# Fitting a nanobody to a KTSC domain

A surface that mixes β-strands with loops, and leucines with charged groups, poses a double chemical problem. A binder must cover nonpolar side chains without crowding them, while offering partners to the polar groups whose water it displaces. The target here is a KTSC domain-containing protein from an unclassified Synechococcus, and the binder is a nanobody (VHH) of 122 residues.

Target sequence: MLMSFVTVSTASSCAESVLVDPDTGVAAVAFKEGMSYLYKNVSLQSIQTLLKQSHGSVDGWVNDNLRQPSVSCTLLCKGRSC

Starting nanobody: QVQLVESGGGLVQAGGSLRLSCAASGRTGSILLMGWFRQAPGKERDIVAAIVIQGPDEYYADSVKGRFTISRDNAKNTVYLQMNSLKPEDTAVYYCNALVLAGGRFRFADSWGQGTQVTVSS

This is the structural model for those sequences.
Amino acid sequence: MLMSFVTVSTASSCAESVLVDPDTGVAAVAFKEGMSYLYKNVSLQSIQTLLKQSHGSVDGWVNDNLRQPSVSCTLLCKGRSC
Amino acid sequence: QVQLVESGGGLVQAGGSLRLSCAASGRTGSILLMGWFRQAPGKERDIVAAIVIQGPDEYYADSVKGRFTISRDNAKNTVYLQMNSLKPEDTAVYYCNALVLAGGRFRFADSWGQGTQVTVSS
């Protein structure tokens, strides 16, 4: 497949759009308040867990797995469109 | 919308080098990152390298790490792939794509271009 990014369609109170790449450990999150970020070194296991859940909390997953010291974070956009 | 045009491919001997270009036009201000992909006959298209447009982050597939370098010229809306130490297994059509943010949602460009052929002879 071309790009490994997978759209996460589970409802979230904080995020409008979430993409994850289970092959590379990368996630992109566009938050509803208008900031979007790219995260690297995300646990591959945590990504697979997110993709397998049908009713889990995306907000909890973001807080638990993207706010880790080993996960790097880069600002992508300060708005809903750059 | 964003249009992407690949160029710079060709025939080169193993151990040689090529530089690919991906020129973006249209609503290029919405581009967050650009990536290079390649597809050999009968194979799926795989990511090769990607770069964040407004930051330092780069990604490389393990098979090209240390040999390929992605770079950007934001004034020209162009991303480059410098390919060194080329091997016959790098033979493929190379494509670029871009991740955009519009209305709070991530999208890739909807269509792939024609790509640019890279052929590495032994």
């Amino acid at each position: 497949m071309l790009m490994s990014f997978v759209t996460v369609s589970t409802a979230s109170s904080c995020a409008e759009s979430v993409l994850v790449d289970p092959d590379t450990g990368v996630a992109a999150v566009a938050f509803k308040e208008g900031m979007s970020y790219l995260y690297k070194n995300v646990s591959l296991q945590s990504i697979q867990t997110l993709l397998k859940q049908s009713h889990g909390s995306v907000d909890g997953w973001v807080n638990d797995n993207l706010r880790q010291p080993s996960v790097s974070c880069t600002l992508l956009c300060k708005g809903r469109s750059c | 919308q964003v249009q992407l045009v690949e160029s710079g491919g060709g025939l080169v001997q193993a151990g040689g080098s090529l530089r690919l270009s991906c020129a973006a036009s249209g609503r290029t201000g919405s581009i967050l990152l650009m990536g290079w992909f390649r597809q050999a006959p009968g194979k799926e298209r795989d990511i090769v390298a990607a770069i964040v447009i407004q930051g330092p982050d780069e990604y490389y597939a393990d098979s090209v790490k240390g040999r390929f370098t992605i770079s950007r010229d934001n004034a020209k809306n162009t991303v480059y792939l410098q390919m060194n130490s080329l091997k016959p297994e790098d033979t493929a059509v190379y494509y670029c794509n871009a991740l955009v943010l519009a209305g709070g949602r991530f999208r890739f460009a909807d269509s792939w271009g024609q790509g640019t052929q890279v052929t590495v002879s032994s």

All structures and binding effects described here are computed, not measured. Residues are numbered sequentially along each chain, not by an antibody scheme. Each mutant is made from the best design so far, called the baseline, and compared with it. Mutations are always in the binder.

At the start, CDR1 and CDR2 lie against the target strand that carries Thr74 and Leu76. CDR3 reaches the target's C-terminal loop around Arg80, and its Phe106 spreads over target Ser17, Leu19, Ala28, Val29, Ala30, Ser36 and Leu76. Framework residues meet the target's N-terminus.

## Around the target's C-terminal strand and loop

The first mutant is V52P + L101F. Val52 in CDR2 packs against target Leu76, and Leu101 in CDR3 against target Cys77 and Arg80. The pair is expected to weaken the complex, and no reliable binding pose emerges. Proline may distort CDR2, or phenylalanine may be too bulky for its site, but the two effects cannot be separated.

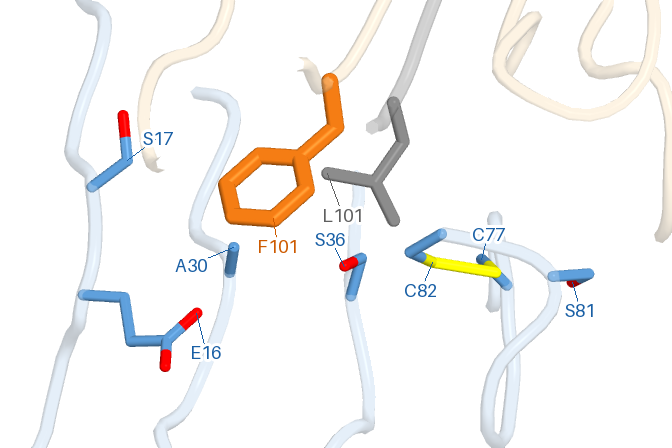
L101F near target Cys77, Ser81 and Cys82, with the old side chain in gray, the new one in orange and target residues in blue, as in all the close-ups. Dashes in these pictures mark polar contacts in a single prediction; the text counts only contacts that most of the models share.

G104A adds a methyl group to a CDR3 glycine whose backbone hydrogen-bonds to the backbone of target Arg80. After this mutation, the predicted affinity is lower, and the binder's placement becomes uncertain. Glycine can adopt backbone angles that are costly for other residues, and this loop may need that freedom.

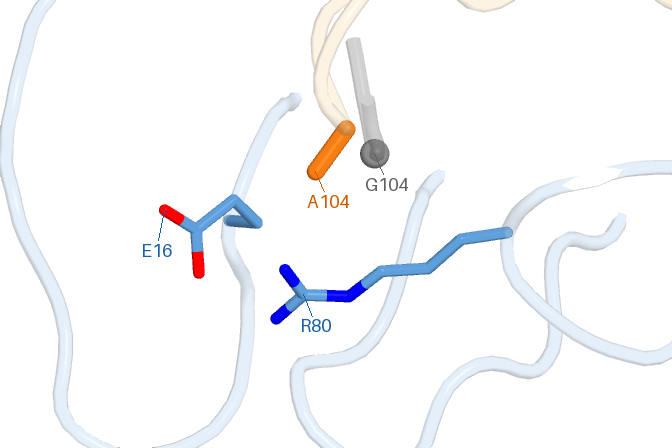
G104A with target Glu16 and Arg80.

D57E lengthens an acidic CDR2 side chain that lies against target Lys40 and Thr74 and hydrogen-bonds to the latter. Modelled binding stays about as it is, so Asp57 is retained. Glu57 keeps the Thr74 hydrogen bond and forms a salt bridge with Lys40. An exposed ion pair may gain little once the costs of shedding water and ordering a longer side chain are paid.

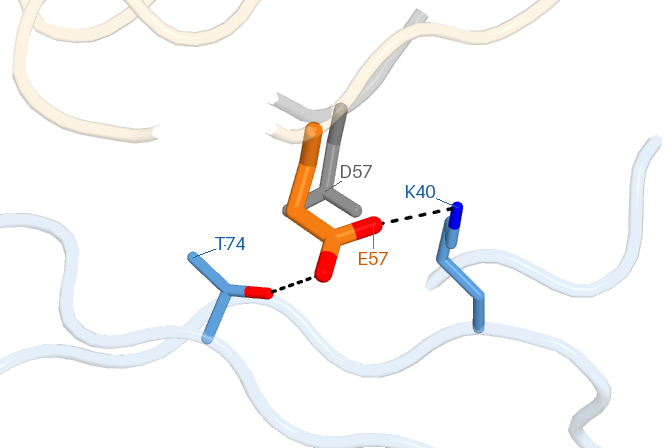
D57E with target Lys40 and Thr74.

L101P replaces the leucine that rests on target Cys77 and Arg80. The prediction is weaker affinity, with no dependable pose. Proline has less nonpolar reach than leucine and restricts the backbone, and either property could unsettle CDR3.

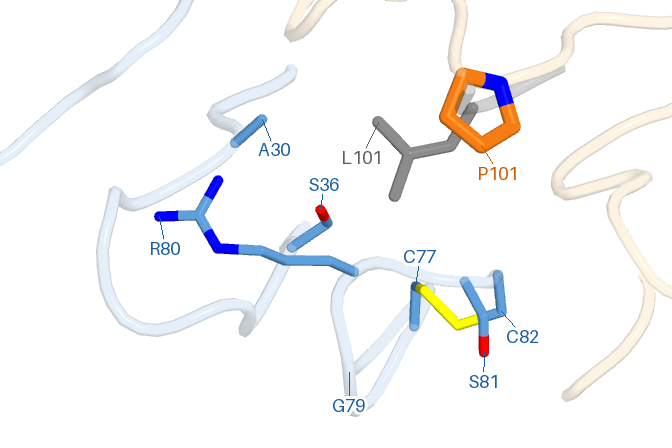
L101P near target Cys77, Gly79 and Arg80.

L32Y changes a CDR1 leucine in contact with target Leu76, Cys77 and Cys82. It is expected to weaken the complex, and the model cannot place the mutant with confidence. A plausible reason is that the larger, flat ring and its hydroxyl fit poorly among these nonpolar neighbors.

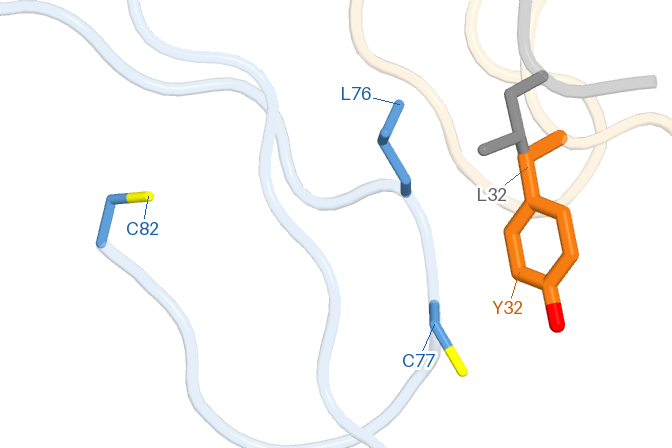
L32Y with target Leu76, Cys77 and Cys82.

L101N puts a polar amide of roughly leucine's shape where Leu101 meets target Cys77 and Arg80. Computed affinity falls, again without a trustworthy pose. Taken with the proline and phenylalanine mutants, this suggests that the position prefers a flexible aliphatic side chain, though the evidence on phenylalanine is indirect. The starting design remains the baseline.

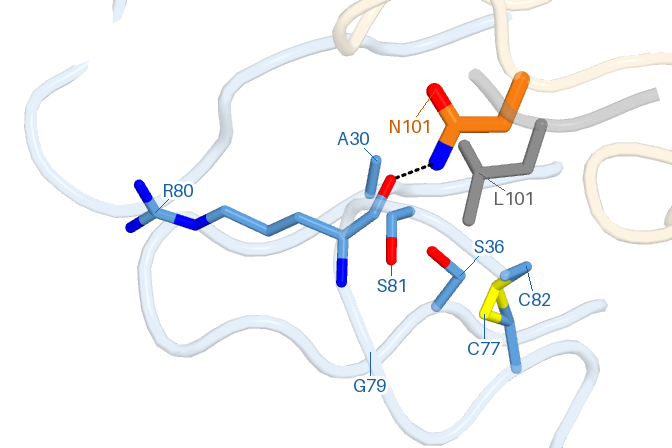
L101N near target Cys77, Gly79 and Arg80.

## The polar rim and the N-terminal patch

Y59E + G103D introduces two carboxylates. Tyr59 in CDR2 packs against target Thr24, while Gly103 in CDR3 makes backbone hydrogen bonds with target Arg80 and Ser81. The pair strengthens modelled binding and becomes the baseline.

Glu59 forms a salt bridge with target Lys40, Asp103 preserves the backbone bonds, and binder Arg105 gains a salt bridge with target Glu16. Better charge matching is a likely explanation, although neither mutation can be credited alone. Asp103 makes no salt bridge to Arg80 despite being close to it.

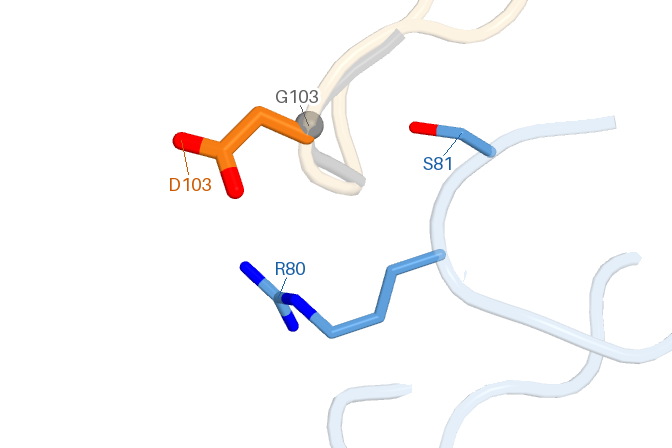
G103D with target Arg80 and Ser81.

Next comes Q54K + F108L. Gln54 in CDR2 only grazes target Leu76, whereas Phe108 in CDR3 now packs against target Leu2, Phe5 and Leu19. Predicted affinity is essentially unchanged, and the baseline stands. Lys54 brushes target Cys82, and Leu108 has no persistent contact. The contacts do not explain why losing the ring costs so little. Phe108 may be dispensable here, or the two mutations may offset each other.

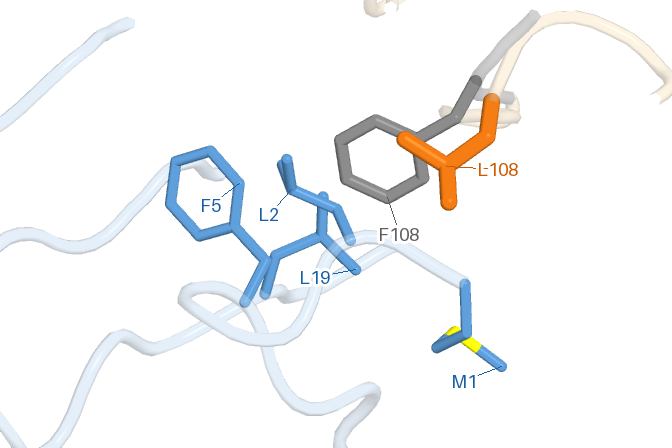
F108L with target Met1, Leu2, Phe5 and Leu19.

Q54M makes the same glutamine, at the fringe of target Leu76, nonpolar. This is expected to leave the complex about as stable as before, and it is not kept. Met54 finds no lasting partner, and the salt bridge from binder Arg105 to target Glu16 disappears. A hydrophobic side chain presumably offers little when it covers no target surface.

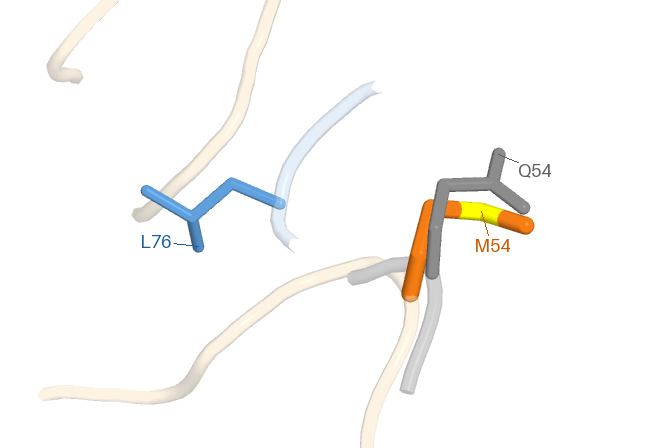
Q54M with target Leu76.

## CDR1 and CDR2 beside Leu76

L33S alters a CDR1 leucine that has no consistent contact with the target. After the mutation, predicted affinity is lower and the pose is no longer well defined. Lost contacts cannot account for this. Leu33 may support the binder's own loops, or fill space near the target in a way that a small, polar serine cannot.

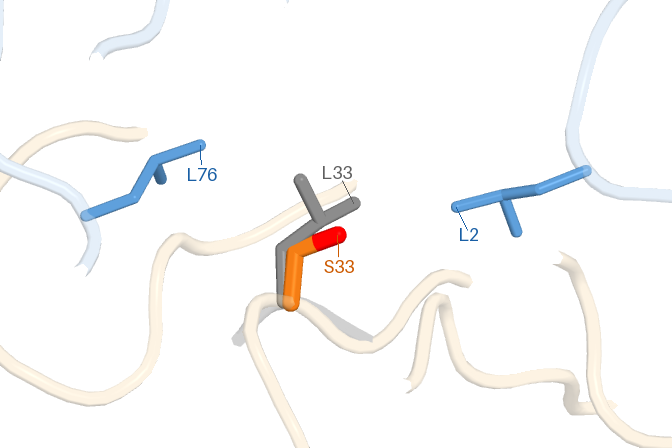
L33S superimposed on the baseline's pose, with target Leu2 and Leu76.

L32Y + A102T changes Leu32, which in this baseline packs against target Leu76 and Cys82, and CDR3's Ala102, which lightly touches target Arg80 and Ser81. The pair greatly weakens modelled binding and yields no credible pose. Tyr32 was unfavorable by itself in the starting design, so it probably contributes. The β-branched threonine may add strain, but it is not tested alone.

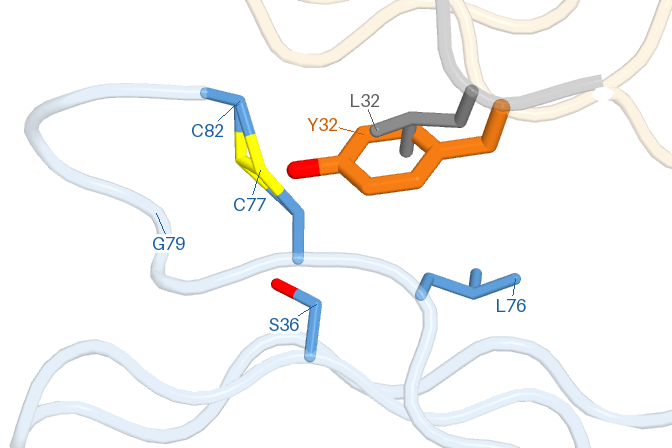
L32Y near target Leu76, Cys77 and Cys82.

G55T gives a side chain to a CDR2 glycine with no stable target contact. It improves predicted affinity and joins the baseline. Thr55 packs against target Thr74 and hydrogen-bonds to the backbone of Leu75. Threonine suits an exposed strand because it offers a methyl group for packing and a hydroxyl for the backbone.

Meanwhile, binder Leu32 loses contact with target Cys82, and Asp103 loses its backbone-to-backbone bond with target Arg80 and its bond to Ser81. The gain along the strand apparently outweighs these losses at the loop.

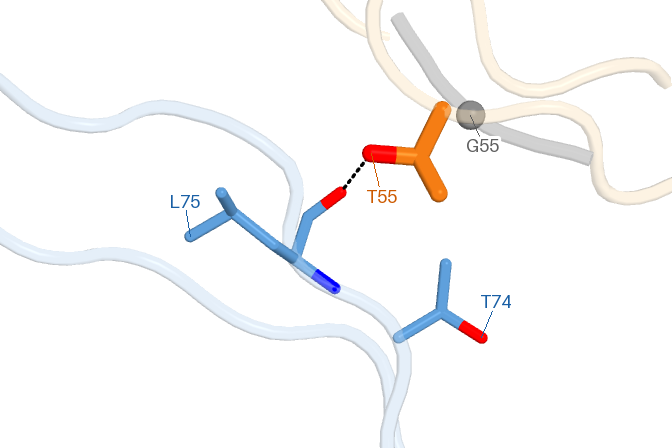
G55T with target Thr74 and Leu75.

L33I + M34V puts two β-branched residues into CDR1. Leu33 now just reaches target Leu2 and Leu76, and Met34 has no regular partner on the target. The pair is expected to strengthen the complex, and both mutations are carried forward.

Ile33 packs against target Leu2, Leu38 and Leu76, Val34 grazes Leu2, and binder Glu59 gains contact with target Met1. A better hydrophobic fit at position 33 would agree with the serine result, but Val34 could also be helping to position the loop.

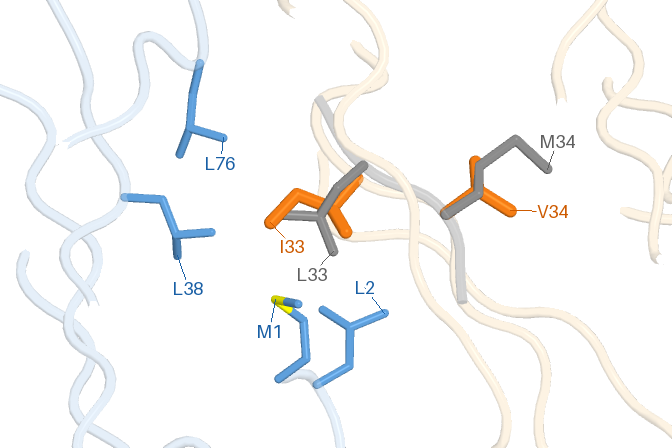
L33I + M34V with target Met1, Leu2, Leu38 and Leu76.

V52H replaces the valine on target Leu76 with a larger, polar ring. Computed affinity drops, so Val52 stays. His52 makes only glancing contact with target Leu38, Thr74 and Leu76. Binder Thr55 loses its packing on Thr74, and Asp57 loses the salt bridge to target Lys40 that it makes in the baseline.

Some contacts appear elsewhere, including Leu32 with target Cys82 and the Asp103 backbone bond to target Arg80, but they do not compensate. The ring probably displaces CDR2 from the strand.

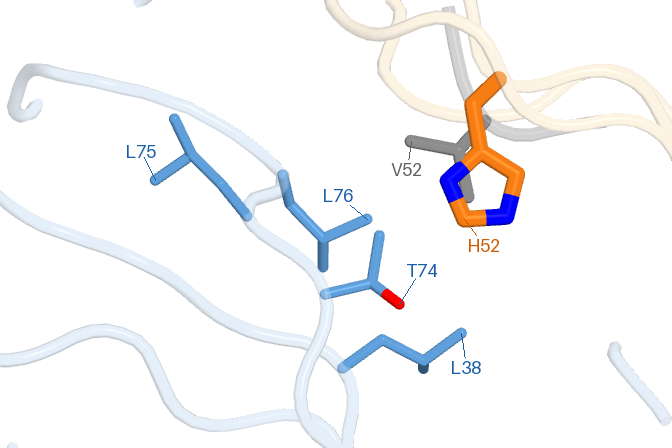
V52H with target Leu38, Thr74, Leu75 and Leu76.

## The hydrophobic contacts of the CDRs

L32I + F106Q changes Leu32, which rests on target Leu76, and Phe106, which covers the broad patch around target Leu19, Ala28 and Ala30 and makes a backbone hydrogen bond to Ser17. Modelled binding is much weaker, with no reliable pose. Replacing an extensively packed ring with a polar amide is the likelier cause, although the altered branching at position 32 may also matter.

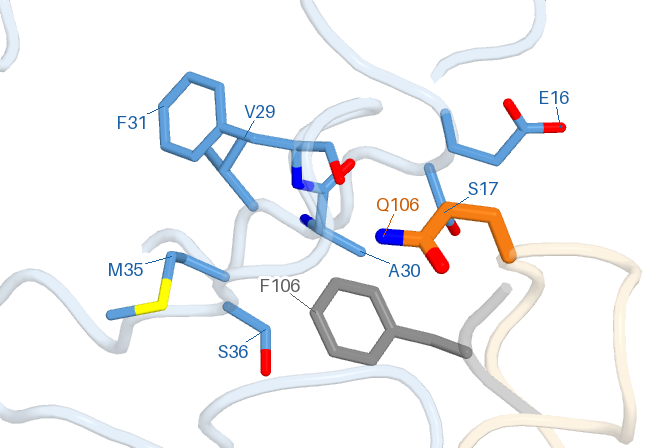
F106Q superimposed on the baseline's pose, near target Ser17, Val29, Ala30 and Ser36.

L99F + F108M moves an aromatic ring within CDR3. Leu99 packs against target Leu19, and Phe108 against target Phe5 and Leu19. Predicted affinity falls sharply, and the mutant has no convincing placement. Since an earlier mutant tolerated leucine at 108, crowding by Phe99 is a reasonable suspicion, though that comparison involves a different background.

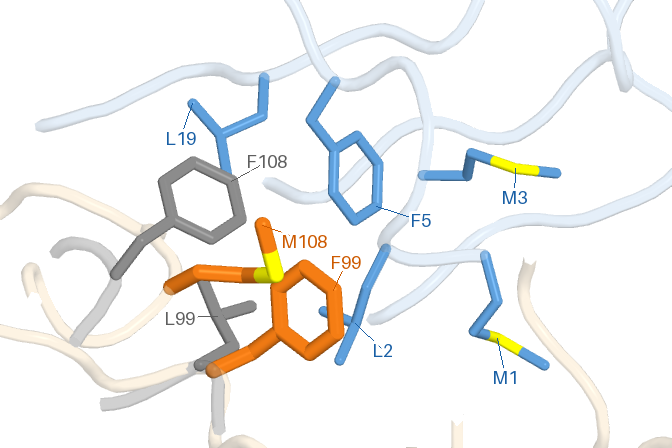
L99F + F108M superimposed on the baseline's pose, with target Leu2, Met3, Phe5 and Leu19.

Q54M is now made in the current baseline, where Gln54 skims target Leu76 and Cys82. It is expected to strengthen the complex and is kept. Met54 packs against target Leu75 and Leu76, and binder Phe108 regains contact with target Leu2.

The same mutation was neutral before G55T and L33I + M34V were adopted. Those changes may have seated CDR2 where methionine can reach the leucines, so a neutral mutation can be worth retesting once its neighbors change.

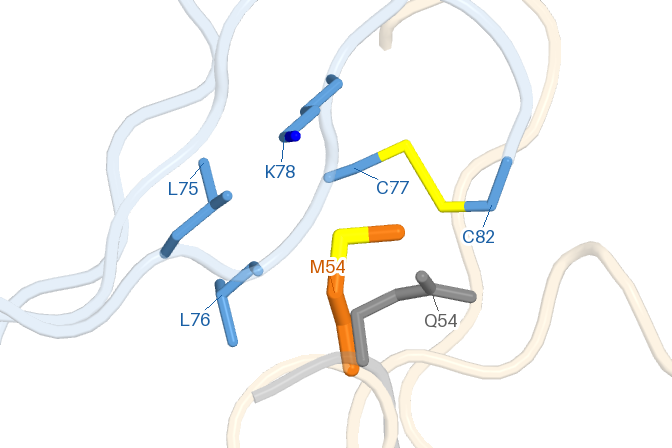
Q54M with target Leu75, Leu76 and Cys82.

L99Y + F108V enlarges Leu99, which lies on target Leu19, and shrinks Phe108, which lies on target Leu2 and Phe5. Computed affinity is far lower, and the pair is discarded. Tyr99 reaches target Met3, Phe5 and Leu19, while Val108 makes no sustained contact.

Binder residues Ile33, Ile47 and Ala50 gain contacts at the target's N-terminus, but Ile33 loses target Leu38, Phe37 loses Leu2, and Met54 loses Leu75. The ring at 99 may force the interface to shift, although the loss of Phe108 could share the blame. A residue that touches more of the target does not necessarily make a better design.

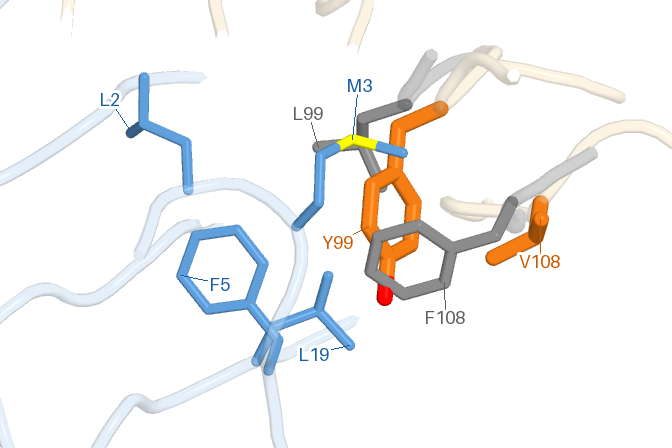
L99Y + F108V with target Leu2, Met3, Phe5 and Leu19.

## What the target asks of a binder

The best design carries L33I + M34V + Q54M + G55T + Y59E + G103D. Its predicted binding is far better than that of the starting nanobody, and its interface is modelled with confidence.

Final nanobody: QVQLVESGGGLVQAGGSLRLSCAASGRTGSILIVGWFRQAPGKERDIVAAIVIMTPDEEYADSVKGRFTISRDNAKNTVYLQMNSLKPEDTAVYYCNALVLADGRFRFADSWGQGTQVTVSS

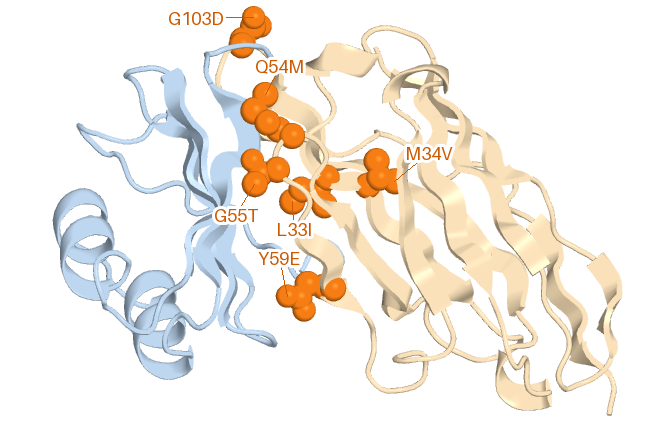
The whole final complex, with the target in pale blue, the binder in pale orange and the side chains that differ from the start as orange spheres.

The predictions favor close nonpolar packing around target Leu76, supplied by binder Leu32, Ile33, Val52 and Met54. Ile33 also connects this cluster to target Leu2 and Leu38, and Met54 helps only in the later background. In CDR3, they favor keeping the Phe106 ring on its broad patch, Leu99 on target Leu19, Leu101 against target Cys77 and Arg80, and glycine at 104. Phe108 and the framework's Phe37 and Arg45 cover the target's N-terminal segment, although the need for a ring at 108 is unsettled.

At the rim, the favored design has a small hydrogen-bonding side chain, Thr55, beside the backbone of target Leu75. Acidic residues at 57 and 59 face target Lys40, and Arg105 faces target Glu16. Aspartate and glutamate performed alike at 57.

The predictions argue against tyrosine at 32, histidine at 52, serine at 33, proline or asparagine at 101, and alanine at 104. They also caution against an aromatic ring at 99 or a polar residue at 106, although those appear only in double mutants.